# Nanobody substitutions at the surface of a ribosomal protein N-acetylase

The target was an acetyltransferase from the Terrabacteria group, annotated as a ribosomal protein N-acetylase. Its binding site spanned helices, strands and loops, and combined hydrophobic side chains with polar, often acidic ones.

Target sequence: MSCVLETIRLQLRSCQIEDVQIVHMLWINDCIRYFLFDNRVISLDEAQSFVEDSLANFEQHGYGIWLVFERGNDSLVGFAGFLPSQQGTPSLIYGIHPDRWGCGYATEAASAVLNYALENLALSKVRADVDEPNVASVRVLEKLRMRRIGDAIVNGHPLIYFERSRSEESINS

Starting nanobody sequence: QLQLVESGGGLVQAGGSMRLSCAASRNIKHYEVGWHRQAPGKQRELVAKINLTTPYYADSVKGRFTISRDNTKNTVYLQMNSLKVEDTAVYYCAAYRALNAEQYWGQGTQVTVSS

Predicted starting complex, target first:
């Protein structure tokens, strides 16, 4: 079942099996794949597997990967969403097509999925990881009020971990 | 969640051969998969890994070990030939998901090479 979120400028919809070619095209872009896939060009079959996983995650958890479009013209902007993690806390992911950088779209899209996860799904917390050299993504996570909670080296990559918890103020609001 | 289960470990004489298997609970075709090992008192080290088609081997095992994957069975294999006592370690299957930079681990299987 499709899940749709809207912001002032964006419409986010859950990716579907029919979107595999769009997802592949987005994820093999030089600028996107650099940190997302360690600069590797993934195959169409790999993109299909990620989309299939996202469909299962939406069914099981209510979250997955959304494709991000500009409202009114359906122009592709990027992607945002969550993956389940081995730690049990969902991991935020996002990326914006380079032709759309500098417009605040990463923050806007990531904020939409973050609010959905914490408010609509009532998840207790979410995490994100970012490659240490990826300064732009660090700034986005800071704008989302995510707290830096640690670092590690995973598969040779220095990563910074961020976390945001649902407000305890639900009783007062 | 992706679960990894190793099998095939045990005791073998130096110069012998052994094949490790790692069964995954989900489709792994988009994961980079591999084997690491940890000898007593040492840090865990990469032994071999493979993305879709391209294997990589640590220098200490090159020419003796072969990694392969069967995506239809969601299984990764490590064929270990010409085993040496220094190959004694716990061997861990690993799968790396670049999308969120997360590495999944099995529980490990003991390989003991006797002289």
């Amino acid at each position: 079942m499709s899940c749709v979120l809207e912001t002032i400028r964006l419409q986010l919809r859950s990716c579907q099996i029919e979107d595999v070619q769009i997802v592949h095209m987005l994820w093999i872009n030089d600028c996107i794949r650099y940190f997302l896939f360690d600069n590797r060009v993934i195959s169409l079959d790999e993109a299909q597997s990620f989309v299939e996983d996202s469909l299962a995650n939406f069914e099981q958890h209510g979250y997955g990967i959304w494709l991000v479009f500009e409202r009114g013209n359906d122009s592709l902007v990027g992607f945002a969403g969550f993956l389940p993690s081995q730690q049990g806390t969902p991991s935020l992911i996002y990326g914006i097509h380079p032709d759309r950088w500098g417009c605040g779209y990463a923050t806007e899209a990531a904020s939409a999925v973050l609010n959905y996860a914490l408010e609509n799904l009532a998840l207790s917390k979410v995490r994100a990881d970012v490659d240490e050299p990826n300064v732009a993504s660090v700034r986005v996570l800071e704008k989302l009020r995510m707290r830096r909670i640690g670092d590690a080296i995973v598969n040779g990559h220095p990563l910074i971990y961020f976390e945001r918890s649902r407000s305890e103020e639900s009783i007062n609001s | 969640q992706l679960q990894l289960v190793e099998s095939g470990g045990g005791l073998v004489q130096a110069g012998g051969s052994m094949r490790l298997s790692c069964a995954a609970s989900r489709n792994i075709k988009h994961y980079e998969v591999g084997w690491h090992r940890q000898a007593p008192g040492k840090q865990r080290e990469l032994v071999a890994k493979i993305n879709l088609t391209t294997p990589y081997y640590a220098d200490s095992v090159k020419g003796r070990f072969t990694i392969s994957r069967d995506n239809t069975k969601n299984t990764v294999y490590l064929q270990m030939n010409s085993l040496k006592v220094e190959d004694t370690a716990v061997y861990y299957c690993a799968a790396y998901r670049a999308l969120n930079a997360e590495q999944y681990w099995g529980q490990g299987t003991q390989v003991t090479v006797s002289s």

All structures and effects on binding were predicted computationally, and none was measured. Each variant was compared with the template, the best design up to that point. Residues are numbered sequentially along each chain rather than by an antibody scheme, and all substitutions were in the nanobody.

## Asparagine 100 to leucine and alanine 101 to lysine

In the starting CDR3 loop, Asn100 lay against target Leu83 and Ala101 against target Leu159. The calculation strongly favored the double substitution, which became the template. Leu100 kept the Leu83 contact, while Lys101 formed salt bridges with target Asp38 and Asp131, touched Asp129 and hydrogen-bonded to the Phe35 backbone. A positive charge in this acidic pocket probably helped, although the variant did not separate the two substitutions.

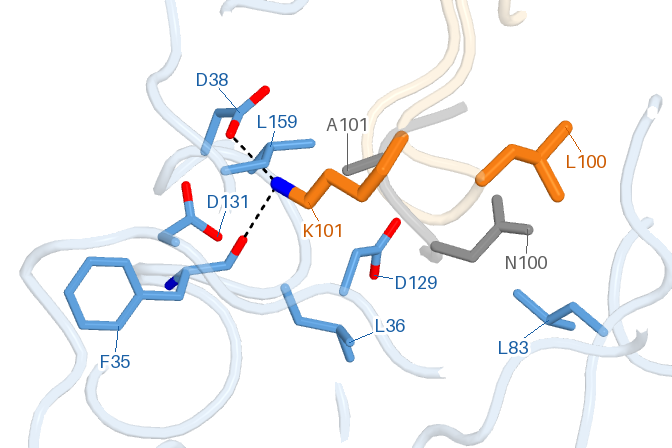
Asparagine 100 to leucine and alanine 101 to lysine, with old side chains gray, new ones orange, and target residues including Asp38, Leu83 and Asp131 blue. The close-ups each come from a single predicted structure, whose polar contacts are dashed; a bond that most other predictions lack is treated as absent in the text.

## Lysine 101 to tryptophan and glutamine 103 to threonine

Lys101 occupied the acidic pocket, and the Gln103 backbone hydrogen-bonded to target Gln86. Replacing both was strongly disfavored. Thr103 preserved the backbone bond, but the pose shifted, and Trp101 rested against target Asp38, Val154, His157 and Leu159. The added bulk apparently could not compensate for the lost salt bridges.

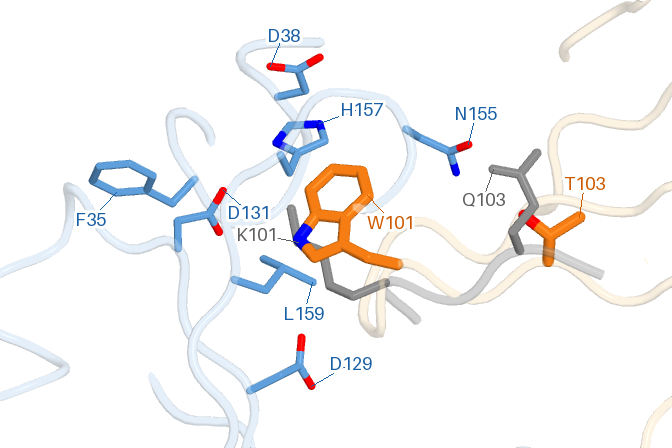
Lysine 101 to tryptophan and glutamine 103 to threonine, with target Asp38, His157 and Leu159.

## Leucine 52 to glutamate

Leu52, in CDR2, only grazed target Arg40. The calculation was essentially indifferent to glutamate here, and the template was retained. Glu52 made no persistent contact, suggesting that an opposite charge near Arg40 was not enough to form a salt bridge.

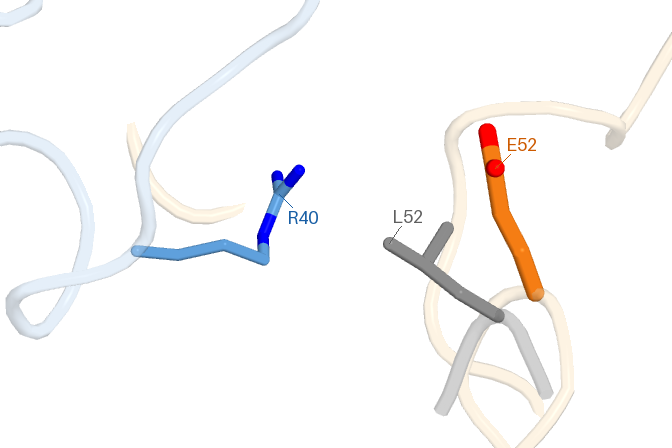
Leucine 52 to glutamate, with target Arg40.

## Asparagine 51 to tyrosine

The neighboring Asn51 had no stable contact with the target. Tyrosine was favored and was carried forward. Tyr51 lay against target Arg40 and hydrogen-bonded to Glu46, while nanobody Glu32 gained a salt bridge to Arg40. The longer side chain probably spanned a gap that asparagine could not.

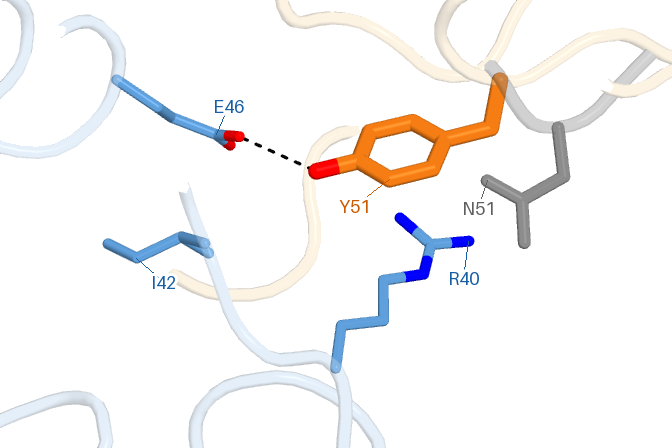
Asparagine 51 to tyrosine, with target Arg40, Ile42 and Glu46.

## Tyrosine 96 to glutamine and glutamate 102 to asparagine

In CDR3, Tyr96 hydrogen-bonded to target Asp38 and contacted Val154 and Asn155. Glu102 lay along target Ser85 and Gln86, bonding to the latter's backbone. The calculation strongly disfavored their joint replacement. No reliable pose emerged, so contacts could not explain the result.

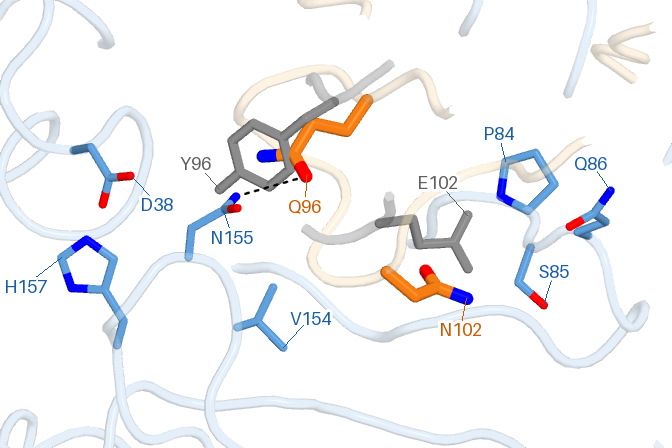
Tyrosine 96 to glutamine and glutamate 102 to asparagine, with target Asp38, Gln86 and Asn155.

## Glutamate 32 to tyrosine and glutamate 102 to phenylalanine

Glu32, in CDR1, paired with target Arg40 and hydrogen-bonded to Asn155, while Glu102 engaged target Ser85 and Gln86. The aromatic pair was heavily disfavored. Tyr32 offered Arg40 only a hydrogen bond, and Phe102 kept the packing but lost the bond to the Gln86 backbone. Nanobody Tyr96 and Gln103 also lost hydrogen bonds, suggesting that a wider polar network had been disturbed.

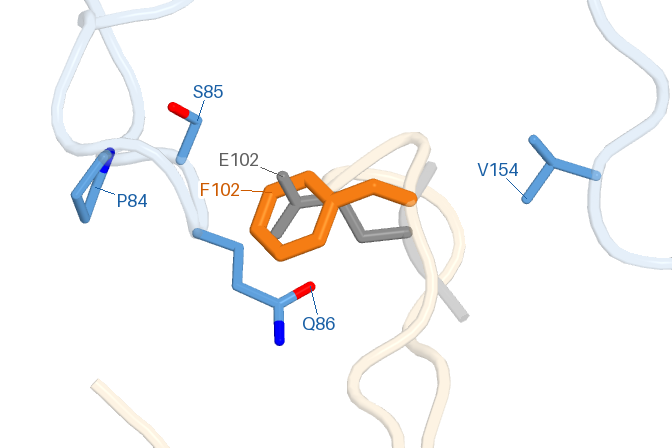
Glutamate 102 to phenylalanine, with target Ser85 and Gln86.

## Histidine 30 to phenylalanine and leucine 99 to methionine

His30, in CDR1, touched target Asp45 and Glu46 and hydrogen-bonded to the former. Leu99, in CDR3, sat in a hydrophobic pocket formed by target Trp27, Leu36, Phe37, Phe50 and Leu83. This variant was favored by the calculation and became the template.

Phe30 lay along target Asp45, Glu46 and Ser49, and Met99 kept the pocket contacts while adding a hydrogen bond between its backbone and that of Leu36. A better fit of the larger ring, the flexible methionine or both may have outweighed the loss of polar contacts to Asp45, including a salt bridge from nanobody Lys29.

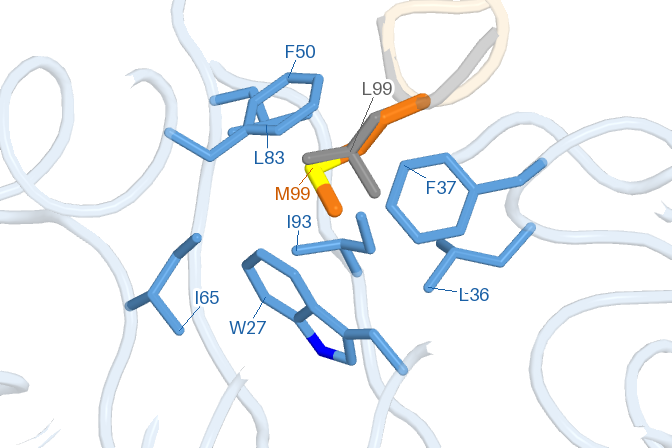
Leucine 99 to methionine, with target Trp27, Leu36, Phe37, Phe50 and Leu83.

## Tyrosine 96 to arginine

Tyr96 still linked target Asp38 with Val154 and Asn155. The calculation disfavored arginine in its place. Arg96 formed a salt bridge with Asp38, but gave up the ring's packing and approached the similarly charged target Arg40. Those costs, with hydrogen bonds lost by nanobody Glu32 and Glu102, probably exceeded the gain.

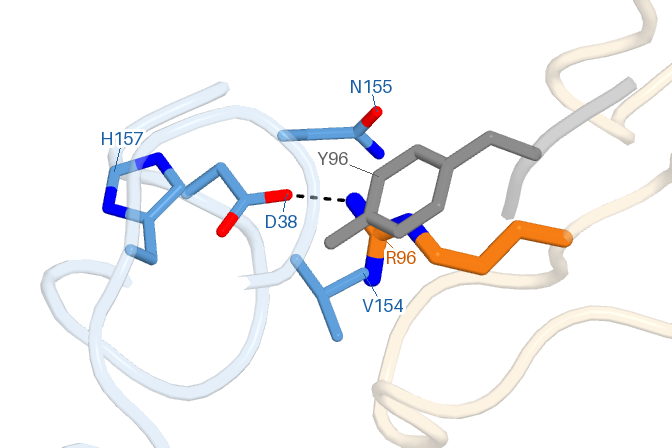
Tyrosine 96 to arginine, with target Asp38, Val154 and Asn155.

## Tyrosine 104 to proline

At the end of CDR3, Tyr104 rested against target Gln86. Proline was neither favored nor disfavored, and it was not adopted. Pro104 also touched Gln86, implying that this contact did not require an aromatic ring.

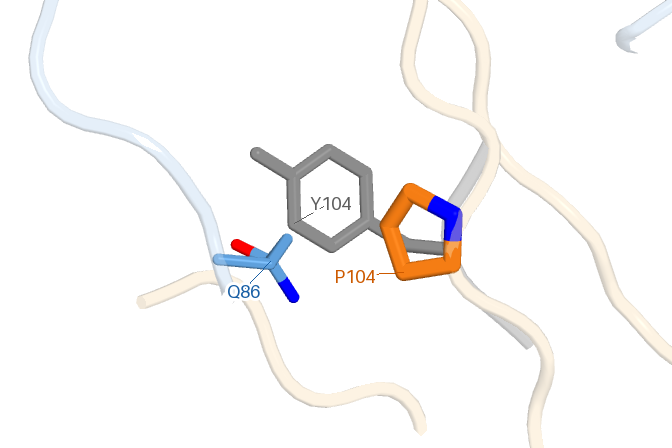
Tyrosine 104 to proline, with target Gln86.

## Tyrosine 51 to aspartate and tyrosine 104 to arginine

Tyr51 contacted target Arg40 and Glu46, and Tyr104 contacted target Gln86. Exchanging both for charged residues was disfavored. Although Arg104 added a hydrogen bond to Gln86, Asp51 made no lasting contact, and nanobody Glu32 lost its salt bridge to Arg40. This reversal of the earlier gains made position 51 the likelier cause.

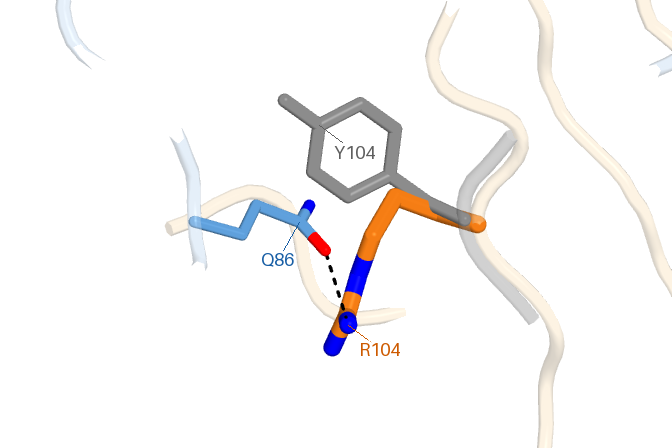
Tyrosine 104 to arginine, with target Gln86.

## Tyrosine 96 to leucine

Tyr96 supplied both a hydrogen bond to target Asp38 and packing against Val154 and Asn155. Leucine was strongly disfavored by the calculation. Leu96 touched only Asn155, and nanobody Glu32 and Gln103 lost polar contacts. Hydrophobicity alone therefore seemed insufficient at this position.

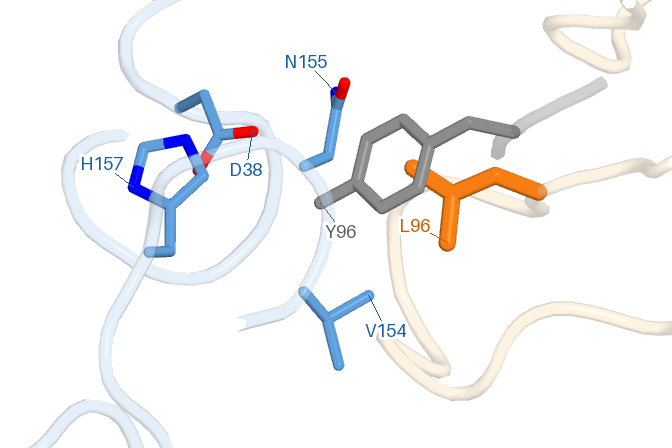
Tyrosine 96 to leucine, with target Asp38, Val154 and Asn155.

## Arginine 97 to leucine and leucine 100 to tyrosine

Arg97, in CDR3, formed a salt bridge with target Asp53, hydrogen-bonded to Ser49 and lay against Phe50. Leu100 touched target Leu83. The two substitutions left the prediction about level, and the template stood. Leu97 kept only the Phe50 contact, while Tyr100 reached target Pro84 as well as Leu83. Either the arginine's polar contacts mattered little, or gains elsewhere offset their loss.

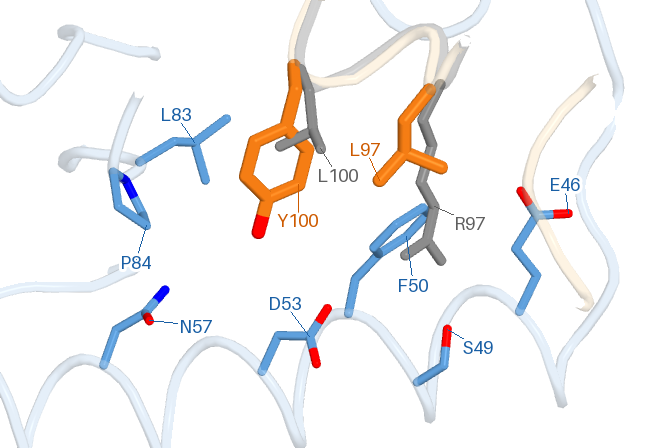
Arginine 97 to leucine and leucine 100 to tyrosine, with target Phe50, Asp53, Leu83 and Pro84.

## Glutamate 32 to asparagine and arginine 97 to valine

Glu32 bridged target Arg40 and Asn155, and Arg97 engaged target Ser49, Phe50 and Asp53. The calculation disfavored this variant by a wide margin. Asn32 had no stable contact, and Val97 retained only Phe50. Because a similar loss at position 97 had been tolerated in the preceding variant, removal of Glu32 was the more plausible cause, though it was not tested alone.

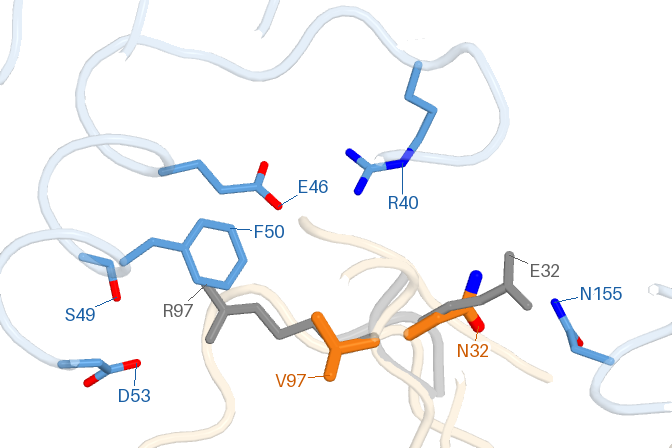
Glutamate 32 to asparagine and arginine 97 to valine, with target Arg40, Phe50, Asp53 and Asn155.

## Tyrosine 96 to aspartate

The template's Tyr96 lay on target Val154 and Asn155 while bonding to Asp38. Aspartate proved strongly disfavored. Asp96 scarcely reached Asn155, and nanobody Glu32 lost its bonds to both target partners. A short, negative side chain was probably unable either to replace the ring or to pair with Asp38.

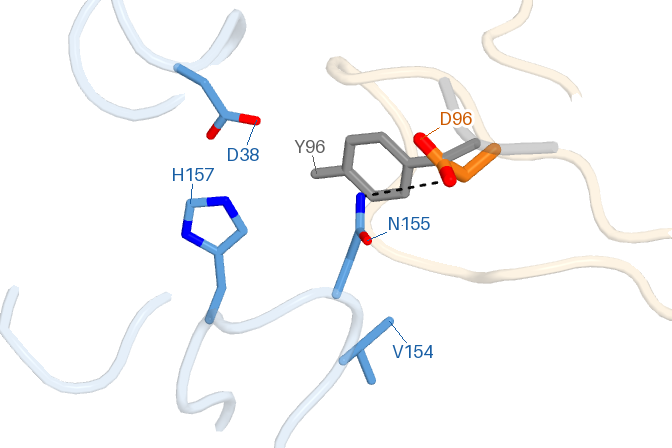
Tyrosine 96 to aspartate, with target Asp38, Val154 and Asn155.

## Lysine 101 to leucine

Lys101 paired with target Asp38 and Asp131 and bonded to the Phe35 backbone. The calculation disfavored the change to leucine. Leu101 touched target Asp129 and Leu159 but made none of those polar contacts, and nanobody Tyr96 lost its bond to Asp38. This single substitution supported the inference that the pocket preferred a positive charge.

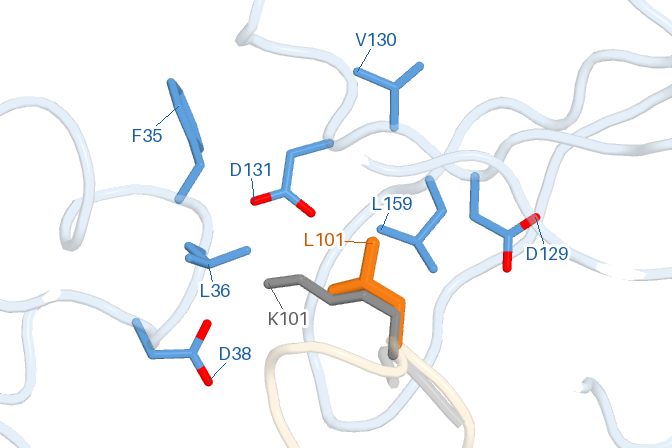
Lysine 101 to leucine, with target Asp38, Asp129, Asp131 and Leu159.

## Lysine 101 to isoleucine and glutamate 102 to leucine

Lys101 filled the acidic pocket, and Glu102 lay against target Ser85 and Gln86. Making both hydrophobic was strongly disfavored. Ile101 touched target Asp129 and Leu159, as leucine had, while Leu102 made no persistent contact. The larger penalty suggested that Glu102 also contributed, although isoleucine's different shape may have played a part.

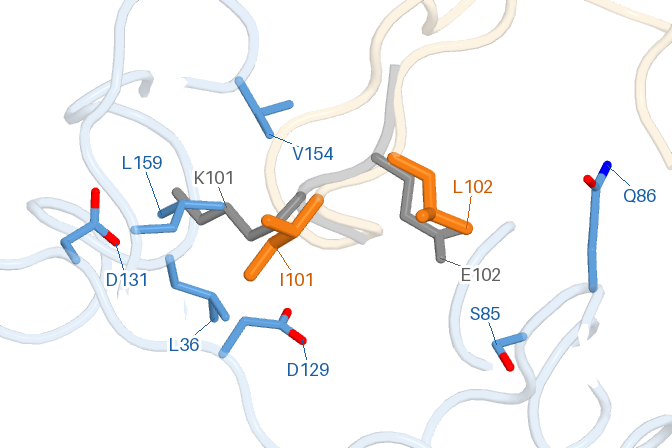
Lysine 101 to isoleucine and glutamate 102 to leucine, with target Ser85, Gln86, Asp129 and Leu159.

## The final design and the target's preferences

The best design carried Phe30, Tyr51, Met99, Leu100 and Lys101, and the calculation strongly favored it over the starting nanobody. Its interface was predicted with confidence.

Final nanobody sequence: QLQLVESGGGLVQAGGSMRLSCAASRNIKFYEVGWHRQAPGKQRELVAKIYLTTPYYADSVKGRFTISRDNTKNTVYLQMNSLKVEDTAVYYCAAYRAMLKEQYWGQGTQVTVSS

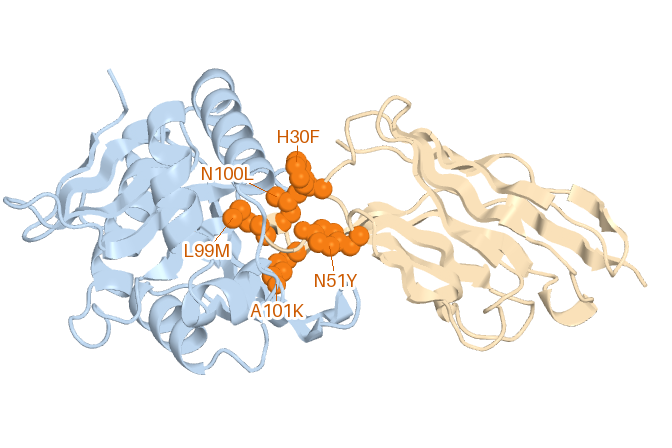
The final complex, with the target pale blue, the nanobody pale orange and the side chains that differ from the start as orange spheres.

The predictions favored a binder that combined a hydrophobic anchor with well-placed polar groups. Met99 occupied the target's hydrophobic pocket and Phe30 lay along a helix, although these two were favored only as a pair. The clearest preferences were for lysine at 101 among the target's aspartates, tyrosine at 96 for both packing and a hydrogen bond to target Asp38, and tyrosine at 51 to reach target Arg40 and Glu46. Paired substitutions also supported keeping glutamate at 32 and 102.

Positions 52 and 104 tolerated the single changes tried, as did 97 and 100 when changed together. The changes to avoid, according to the predictions, were hydrophobic residues in place of Lys101, aliphatic or charged replacements for Tyr96, and probably short side chains at 32 and 51 that could not reach target Arg40.